Replacing side chains in a minibinder for a DGC domain-containing protein

The target is a bacterial DGC domain-containing protein: MKLGILPCQGACNVGNMTSKVALKYVDNEKINMVCALGLPLGIEKIIDMAKQNDKFIALNGCPMKCSSKALDKVGITGYEEIVLTSDFGIEKKQKLQ

The starting minibinder is: HNMVKIVKKIQYILMGKEMAEQGYDEDKAIKKLKEKDIDEDTIEDFKEMYELTKKAKKGSKKAKKKVKKKEKKYKKIMKNA

Predicted complex (target, then binder):
């Protein structure tokens, strides 16, 4: 079984945290990190590679749920969902000094 | 499938490290995890990672080694899932 992980990789604090948590899996043959921008942009190769995964985790930073929405747009359903702000009580902030 | 659930749980646990590094509130996070019905084992592992990482940031070499050991353990669990 192949598992896709889609961190939202947003510019805010929680978006950066999704990337850091997702990077802990890149050396696993069964776990594939999927390009967050390629799905909503409709990039055919990225969509085709994403659909080779059997299951997904949408790793969202904020309540906008961009990762979940990107999966929805290309017809991928039944994914597990994480939202860092609501799940951990983290306040979304623009990247500040 | 068990693999997806295991990876999701480990992502919650590893957030303990990331939150401690960034200085986010542990107690608030635990309250939210309980409200979302995250299992007690996952919450305890989250707390342990948070507290070890906090000690490691203050200069504890023992805590730093324990954080690295736990990260290796979680990576191995994911490989075998």
């Amino acid at each position: 079984m192949k598992l896709g992980i889609l961190p939202c990789q947003g510019a805010c604090n929680v978006g950066n945290m999704t990337s850091k948590v997702a990077l802990k899996y890149v050396d696993n043959e069964k776990i594939n990190m999927v390009c967050a921008l390629g799905l909503p942009l409709g990039i055919e190769k990225i969509i085709d590679m994403a659909k080779q995964n059997d299951k997904f985790i949408a790793l969202n930073g904020c309540p906008m749920k961009c990762s979940s929405k990107a999966l929805d747009k290309v017809g991928i359903t039944g994914y597990e969902e994480i939202v860092l702000t609501s799940d951990f009580g983290i306040e979304k902030k623009q990247k500040l000094q | 499938h068990n693999m997806v659930k295991i990876v999701k749980k480990i992502q919650y646990i590893l957030m303990g490290k990331e939150m401690a590094e960034q200085g986010y509130d542990e107690d608030k996070a635990i309250k939210k995890l309980k409200e979302k019905d995250i299992d007690e084992d996952t919450i305890e592992d989250f707390k342990e990672m948070y507290e070890l990482t906090k000690k490691a940031k203050k200069g504890s070499k023992k805590a730093k080694k324990k954080v690295k050991k736990k990260e290796k353990k979680y990576k191995k669990i994911m490989k075998n899932a």

All structures and effects described here are computed predictions, plausible but not confirmed by experiment.

1. Is Met3Phe/Leu14Tyr tolerated in the starting binder, our template, without loss of predicted affinity? Yes, predicted affinity is about unchanged. Phe3 keeps methionine's contacts with target Met1, Lys30 and Ile31 and adds target Leu3. Tyr14 rests against target Lys24 and Tyr25, which leucine only grazes. The larger rings bring no clear benefit, so the template stays.

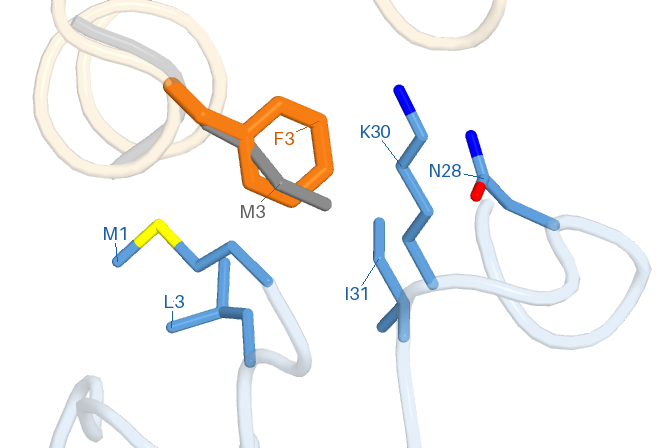
Met3Phe near target Met1, Leu3, Lys30 and Ile31, with the old side chain gray, the new one orange and target residues blue. These views use one predicted model apiece and draw its polar contacts as dashes; a bond that most other predictions lack is treated as absent in the text.

2. Would Met15Ile/Lys32His hurt the binder's modelled grip? No, binding is expected to hold steady. The shorter, branched Ile15 loses target Met17 but remains against target Val21, Leu84 and Phe88. His32 lies on target Phe88 and Gly89, as lysine does. Most of the hydrophobic packing survives, and the template is unchanged.

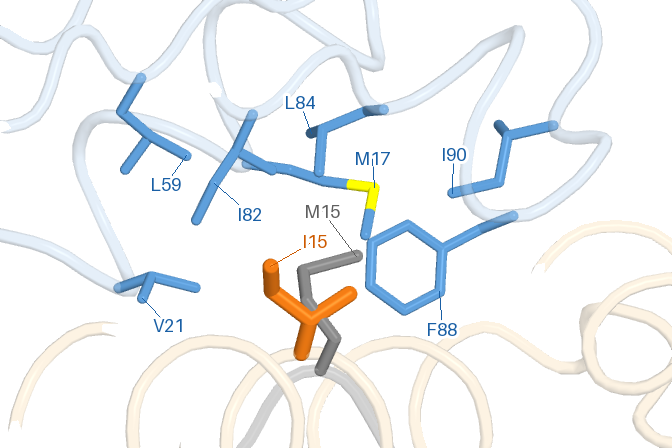
Met15Ile near target Met17, Val21, Leu84 and Phe88.

3. Is Tyr12Arg/Glu71Asn predicted to bind less well than the template? No, it should bind about as well. Tyr12 touches target Ile82, Asp87 and Phe88 and hydrogen-bonds to the aspartate, while Arg12 keeps only the phenylalanine contact. Asn71 gives up a salt bridge to target Lys24. New contacts from binder Ile10 and Gln11 to target Leu23 may compensate. Neither replacement is kept.

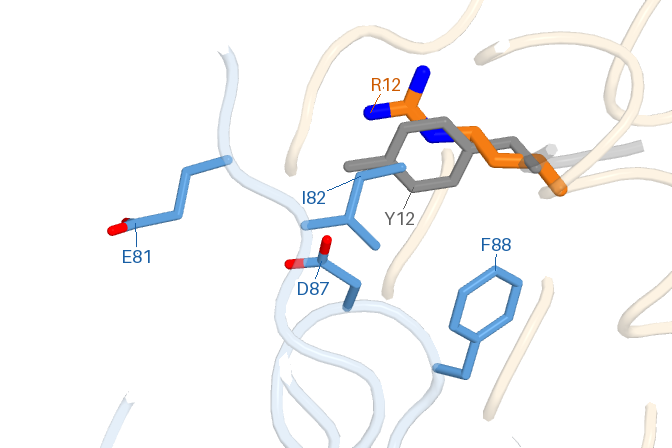
Tyr12Arg near target Ile82, Asp87 and Phe88.

4. If Val4Ala/Leu33Phe were made, would predicted binding suffer? No, it holds steady in the model. Little Ala4 scarcely reaches target Leu3, Lys55, Ile57 and Glu80, all of which valine contacts. In the binder's second helix, Phe33 takes over leucine's contact with target Phe88. Valine's packing seems dispensable in this pairing, and the template stands.

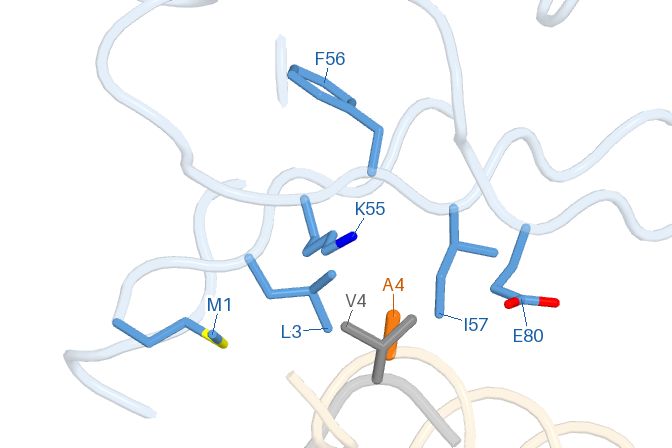
Val4Ala near target Leu3, Lys55, Ile57 and Glu80.

5. Is Tyr12Leu/Met19Gln a better predicted binder than the template? No, it is predicted to bind worse and is dropped. Leu12 still meets target Ile82 and Phe88 but cannot hydrogen-bond to target Asp87. Gln19 keeps methionine's neighbors, target Phe88 and Ile90, yet offers these oily side chains a polar amide. Either change could account for the loss.

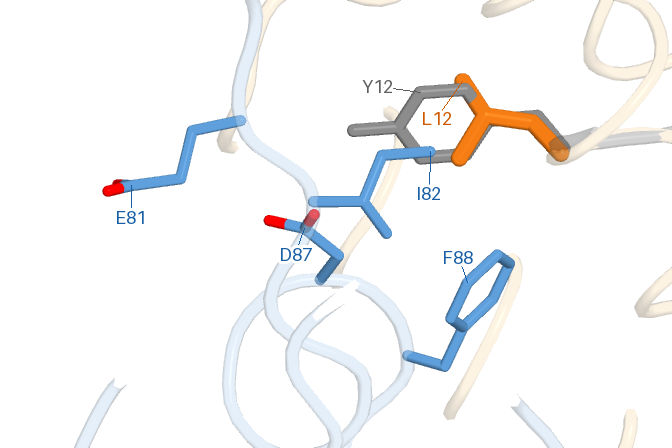
Tyr12Leu near target Ile82, Asp87 and Phe88.

6. Is Met19Tyr/Lys36Glu tolerated without loss of predicted affinity? No, predicted affinity falls sharply, and the pair is discarded. The model finds no reliable placement for this mutant, so its contacts are unknown. Tyrosine may crowd methionine's place against target Phe88 and Ile90, while glutamate may turn lysine's salt bridge with target Asp87 into repulsion.

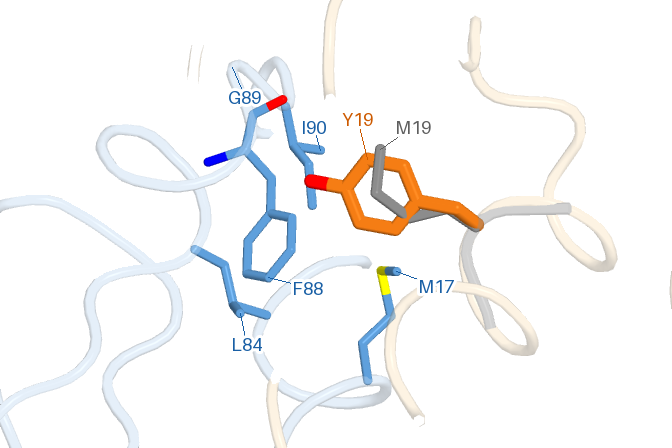
Met19Tyr with target Met17, Leu84, Phe88 and Ile90.

7. Would Leu14Tyr/Lys17Glu/Lys32His hurt the binder's modelled grip? No, it is predicted to improve it, and this mutant becomes the template. Binder Lys17 sits near target Lys24, a like charge, whereas Glu17 forms a salt bridge with it. Tyr14 makes fuller contact than leucine with target Lys24 and Tyr25, and His32 stays on target Phe88 and Gly89. Binder Glu18 also gains a salt bridge to target Lys20. Tyr14 and His32 each appear in an earlier neutral mutant, which points toward the charge reversal without isolating it.

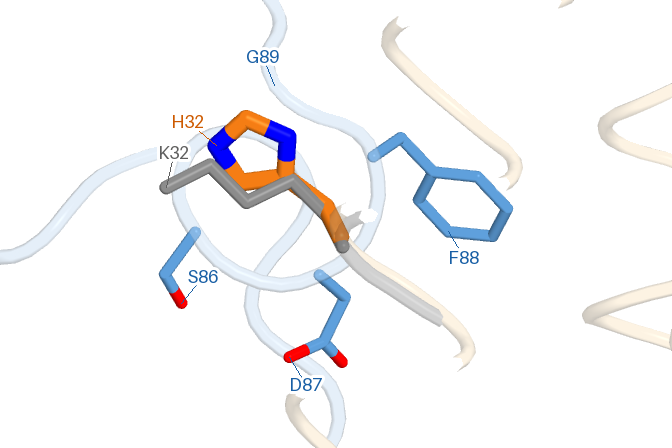
Lys32His near target Ser86, Asp87, Phe88 and Gly89.

8. Is Met3Phe/Gln11Thr predicted to bind less well than the template? No, it is predicted to bind far better, and both replacements are carried forward. Phe3 covers the same target residues as this template's methionine: Met1, Leu3, Lys30 and Ile31. The smaller Thr11 gives up glutamine's packing against target Val21, Tyr25 and Ile57, but keeps the target Ile82 contact and a hydrogen bond to the tyrosine. The binder's backbone at Val7 and Thr11 now also hydrogen-bonds to target Tyr25. Threonine may let the helix sit closer, though Phe3 could share the credit.

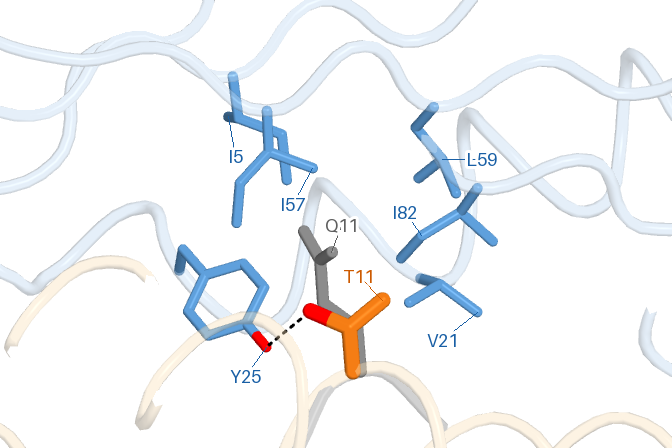
Gln11Thr near target Val21, Tyr25, Ile57 and Ile82.

9. If Val7Pro/Lys8Pro were made, would predicted binding suffer? Yes, it suffers badly in the model, and the template stays. Pro7 loses valine's packing against target Tyr25, Ile31 and Ile57. Pro8 loses lysine's salt bridge to target Glu80, its hydrogen bond to the target Glu81 backbone and its contact with target Ile82. Proline lacks a backbone amide hydrogen, so two in a row probably also distort the first helix.

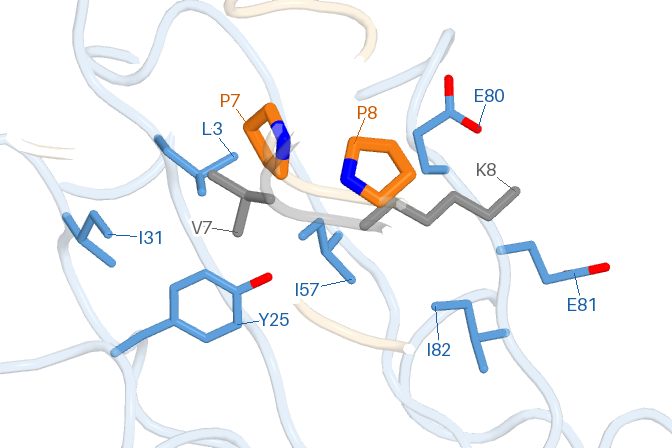
Val7Pro/Lys8Pro near target Leu3, Tyr25, Ile57 and Glu80.

10. Is Ala29Tyr/His32Arg a better predicted binder than the template? No, computed binding is weaker, and neither replacement is kept. Tyr29 extends alanine's contact with target Phe88 to target Gly89 and Ile90. Arg32 gains a hydrogen bond to the target Ser86 backbone but leaves target Gly89, as does binder Lys28. The bulky tyrosine may be displacing its neighbors from this target loop.

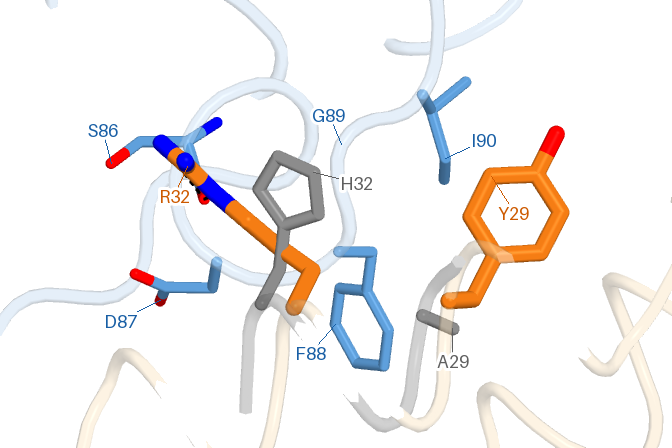
Ala29Tyr/His32Arg near target Ser86, Phe88, Gly89 and Ile90.

11. Is Val4Leu/Lys79Ala tolerated without loss of predicted affinity? Yes, computed affinity stays about level. Leu4 keeps valine's contacts with target Lys55, Ile57 and Glu80 but misses target Leu3. Ala79 loses a backbone hydrogen bond to target Lys30, and binder Lys75 loses its salt bridge to target Asp27. These polar links from the fourth helix seem to matter little. The template is unchanged.

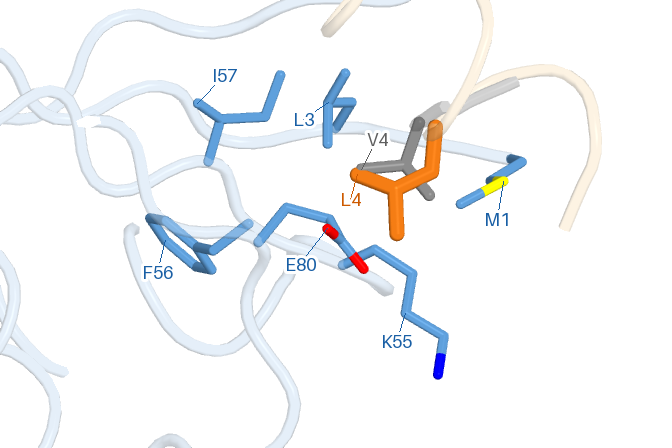
Val4Leu near target Leu3, Lys55, Ile57 and Glu80.

12. Would Tyr12Phe/Lys79Pro hurt the binder's modelled grip? Yes, it is expected to weaken binding and is set aside. Phe12 still touches target Ile82 and Phe88, but lacks the hydroxyl that bonds to target Asp87. Pro79 trades a backbone hydrogen bond to target Lys30 for packing against target Met1 and Lys30, while binder Met78 leaves target Tyr25. The missing hydroxyl, a disturbed fourth helix or both could be responsible.

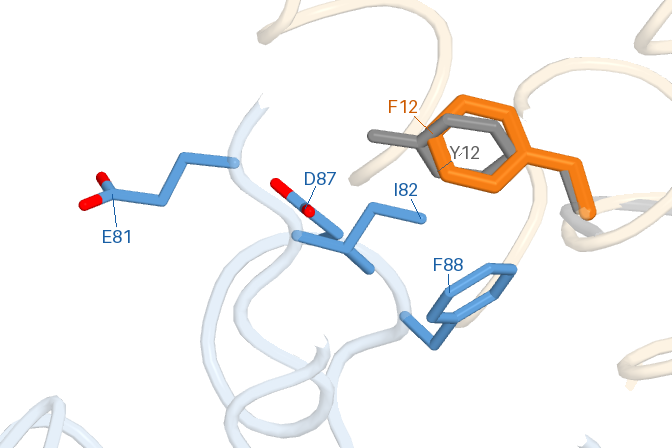
Tyr12Phe near target Ile82, Asp87 and Phe88.

13. Is Tyr12Arg/Glu18Leu/Lys36Ile predicted to bind less well than the template? No, it comes out about equal in the model. Arg12 keeps tyrosine's contacts with target Ile82 and Phe88 and forms a salt bridge to target Asp87, perhaps standing in for the one Ile36 cannot make. Leu18 stays against target Met17 and Lys20 but loses glutamate's salt bridge to the latter. None of the three is carried forward.

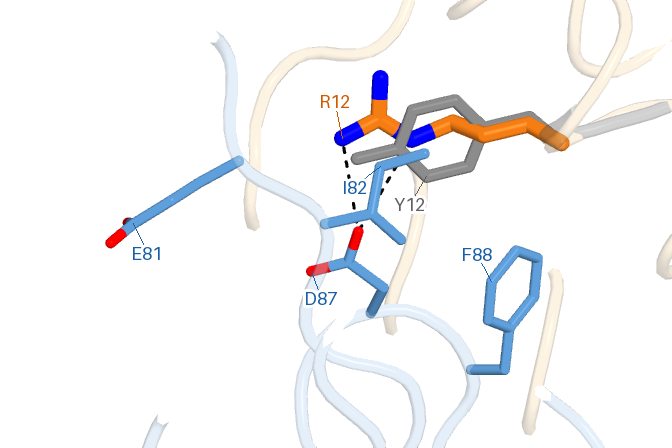
Tyr12Arg near target Glu81, Ile82, Asp87 and Phe88.

14. If Glu17Lys/Met19Glu were made, would predicted binding suffer? Yes, modelled binding weakens, so the template stands. Lys17 swaps the salt bridge with target Lys24 for a pairing of like charges. Glu19 touches target Phe88 and Ile90 as methionine does, but a carboxylate is costly to shield from water. Both changes look unfavorable, and their effects cannot be separated.

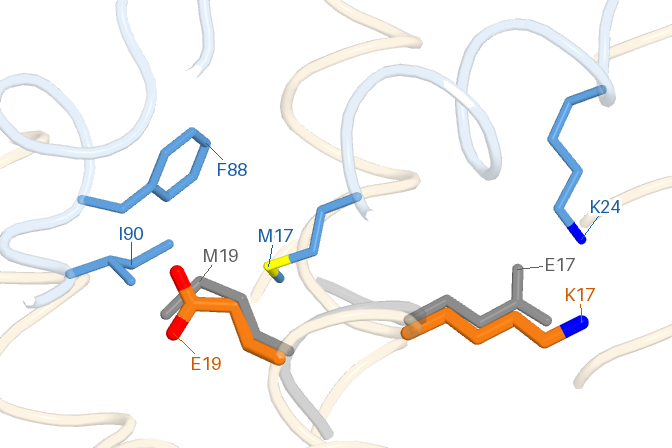
Glu17Lys/Met19Glu near target Met17, Lys24, Phe88 and Ile90.

15. Is Lys5Asn/His32Arg/Met49Leu a better predicted binder than the template? No, it is predicted to be about equal and is not adopted. Asn5 loses lysine's salt bridge to target Glu80, and neither side chain at binder position 49 makes a lasting target contact. Arg32 again bonds to the target Ser86 backbone, now keeping histidine's contacts with both target Phe88 and Gly89. Its tolerance here casts suspicion on Ala29Tyr in mutant 10.

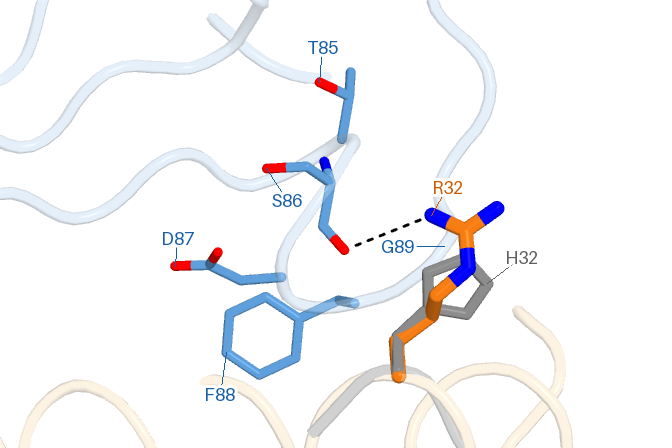
His32Arg near target Ser86, Phe88 and Gly89.

16. Is Val4Ile/Glu17Leu tolerated without loss of predicted affinity? Yes, predicted affinity hardly moves, and the template stays. Ile4 matches valine's contacts with target Leu3, Lys55, Ile57 and Glu80. Leu17 only brushes target Lys24, so the salt bridge is gone. Avoiding a positive charge at binder position 17 may therefore matter more than supplying a negative one.

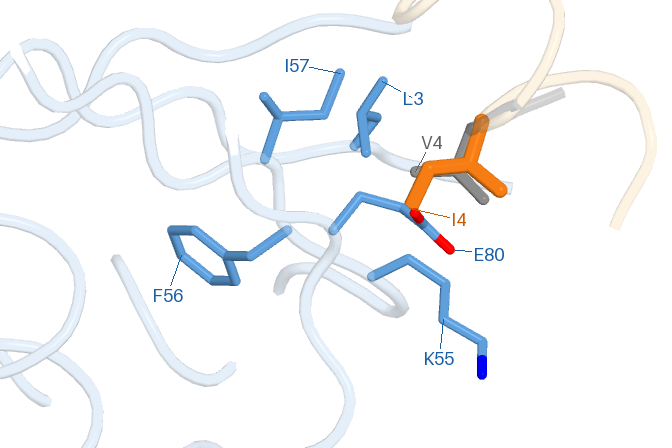
Val4Ile near target Leu3, Lys55, Ile57 and Glu80.

17. Would Ile10His/Gln22Lys hurt the binder's modelled grip? No, predicted binding improves, and both replacements join the template. Gln22 hardly reaches target Met17 and Lys20, whereas the longer Lys22 lies against that methionine and hydrogen-bonds to the target Leu96 backbone. His10, like isoleucine, only grazes target Tyr25, though neighboring binder Thr11 gains contacts with target Val21 and Leu59. Binder Glu18 loses its salt bridge to target Lys20. Lysine's reach is a plausible source of the gain, but it is not tested alone.

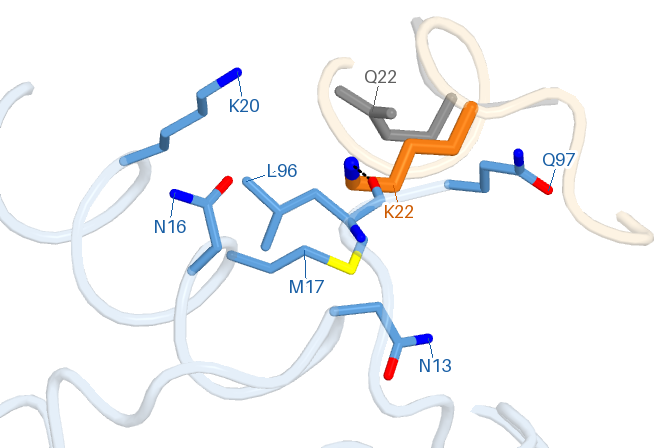
Gln22Lys near target Met17, Lys20, Leu96 and Gln97.

18. Is Lys8Leu/Met15Ile predicted to bind less well than the template? No, it is expected to bind about as well. Leu8 loses the salt bridge to target Glu80 but still rests against it and target Ile82, suggesting that lysine's hydrocarbon stem is useful here. Ile15 keeps methionine's contacts with target Val21, Leu84 and Phe88 and adds target Ile82. The template is retained.

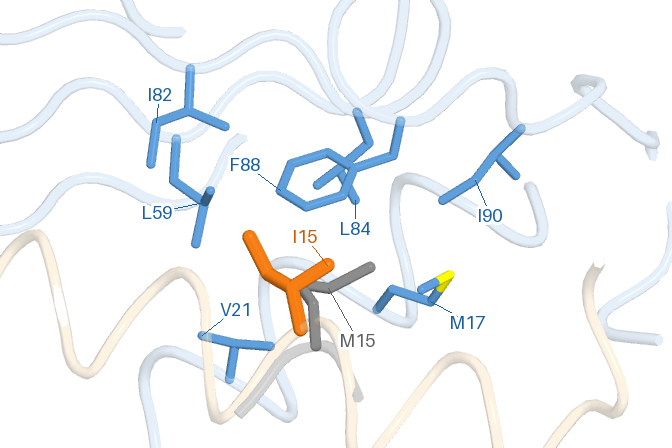
Met15Ile near target Val21, Ile82, Leu84 and Phe88.

The best design is mutant 17, predicted to bind far better than the start. It carries Met3Phe/Ile10His/Gln11Thr/Leu14Tyr/Lys17Glu/Gln22Lys/Lys32His, and its sequence is: HNFVKIVKKHTYIYMGEEMAEKGYDEDKAIKHLKEKDIDEDTIEDFKEMYELTKKAKKGSKKAKKKVKKKEKKYKKIMKNA

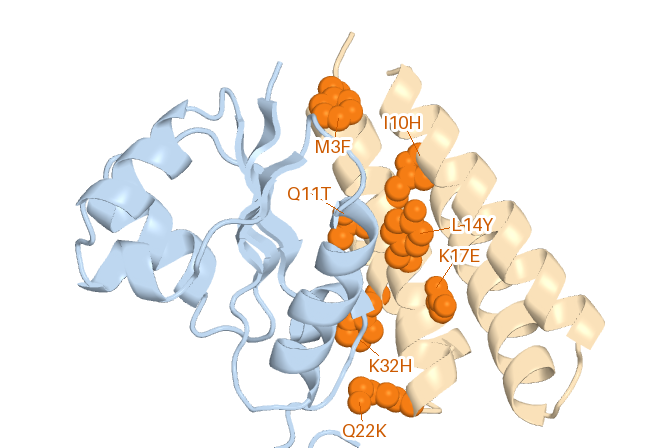
The final complex, with the target pale blue, the binder pale orange and side chains that differ from the start as orange spheres.

The predictions favor a binder whose first helix lays hydrophobic side chains along the target: Phe3 and Val7 against target Leu3 and Ile31, Tyr14 against target Tyr25, and methionine or isoleucine at position 15 against target Val21, Leu84 and Phe88. Among these, they favor small, polar Thr11 beside target Tyr25, and a large side chain with a polar tip, tyrosine or arginine, at position 12 near target Asp87. Binder position 17 does best acidic or neutral, and lysine suits position 22, where it reaches the target's backbone.

Around target Phe88, the predictions favor keeping binder Met19 and a small residue at position 29, with more freedom at position 32. Binder position 4 accepts several aliphatic sizes, and several salt bridges appear expendable. Since replacements come in groups, the warnings are inferences too: avoid proline in the contacting helices, a positive charge facing target Lys24, a negative one facing target Asp87, and polar or bulky substitutes for binder Met19.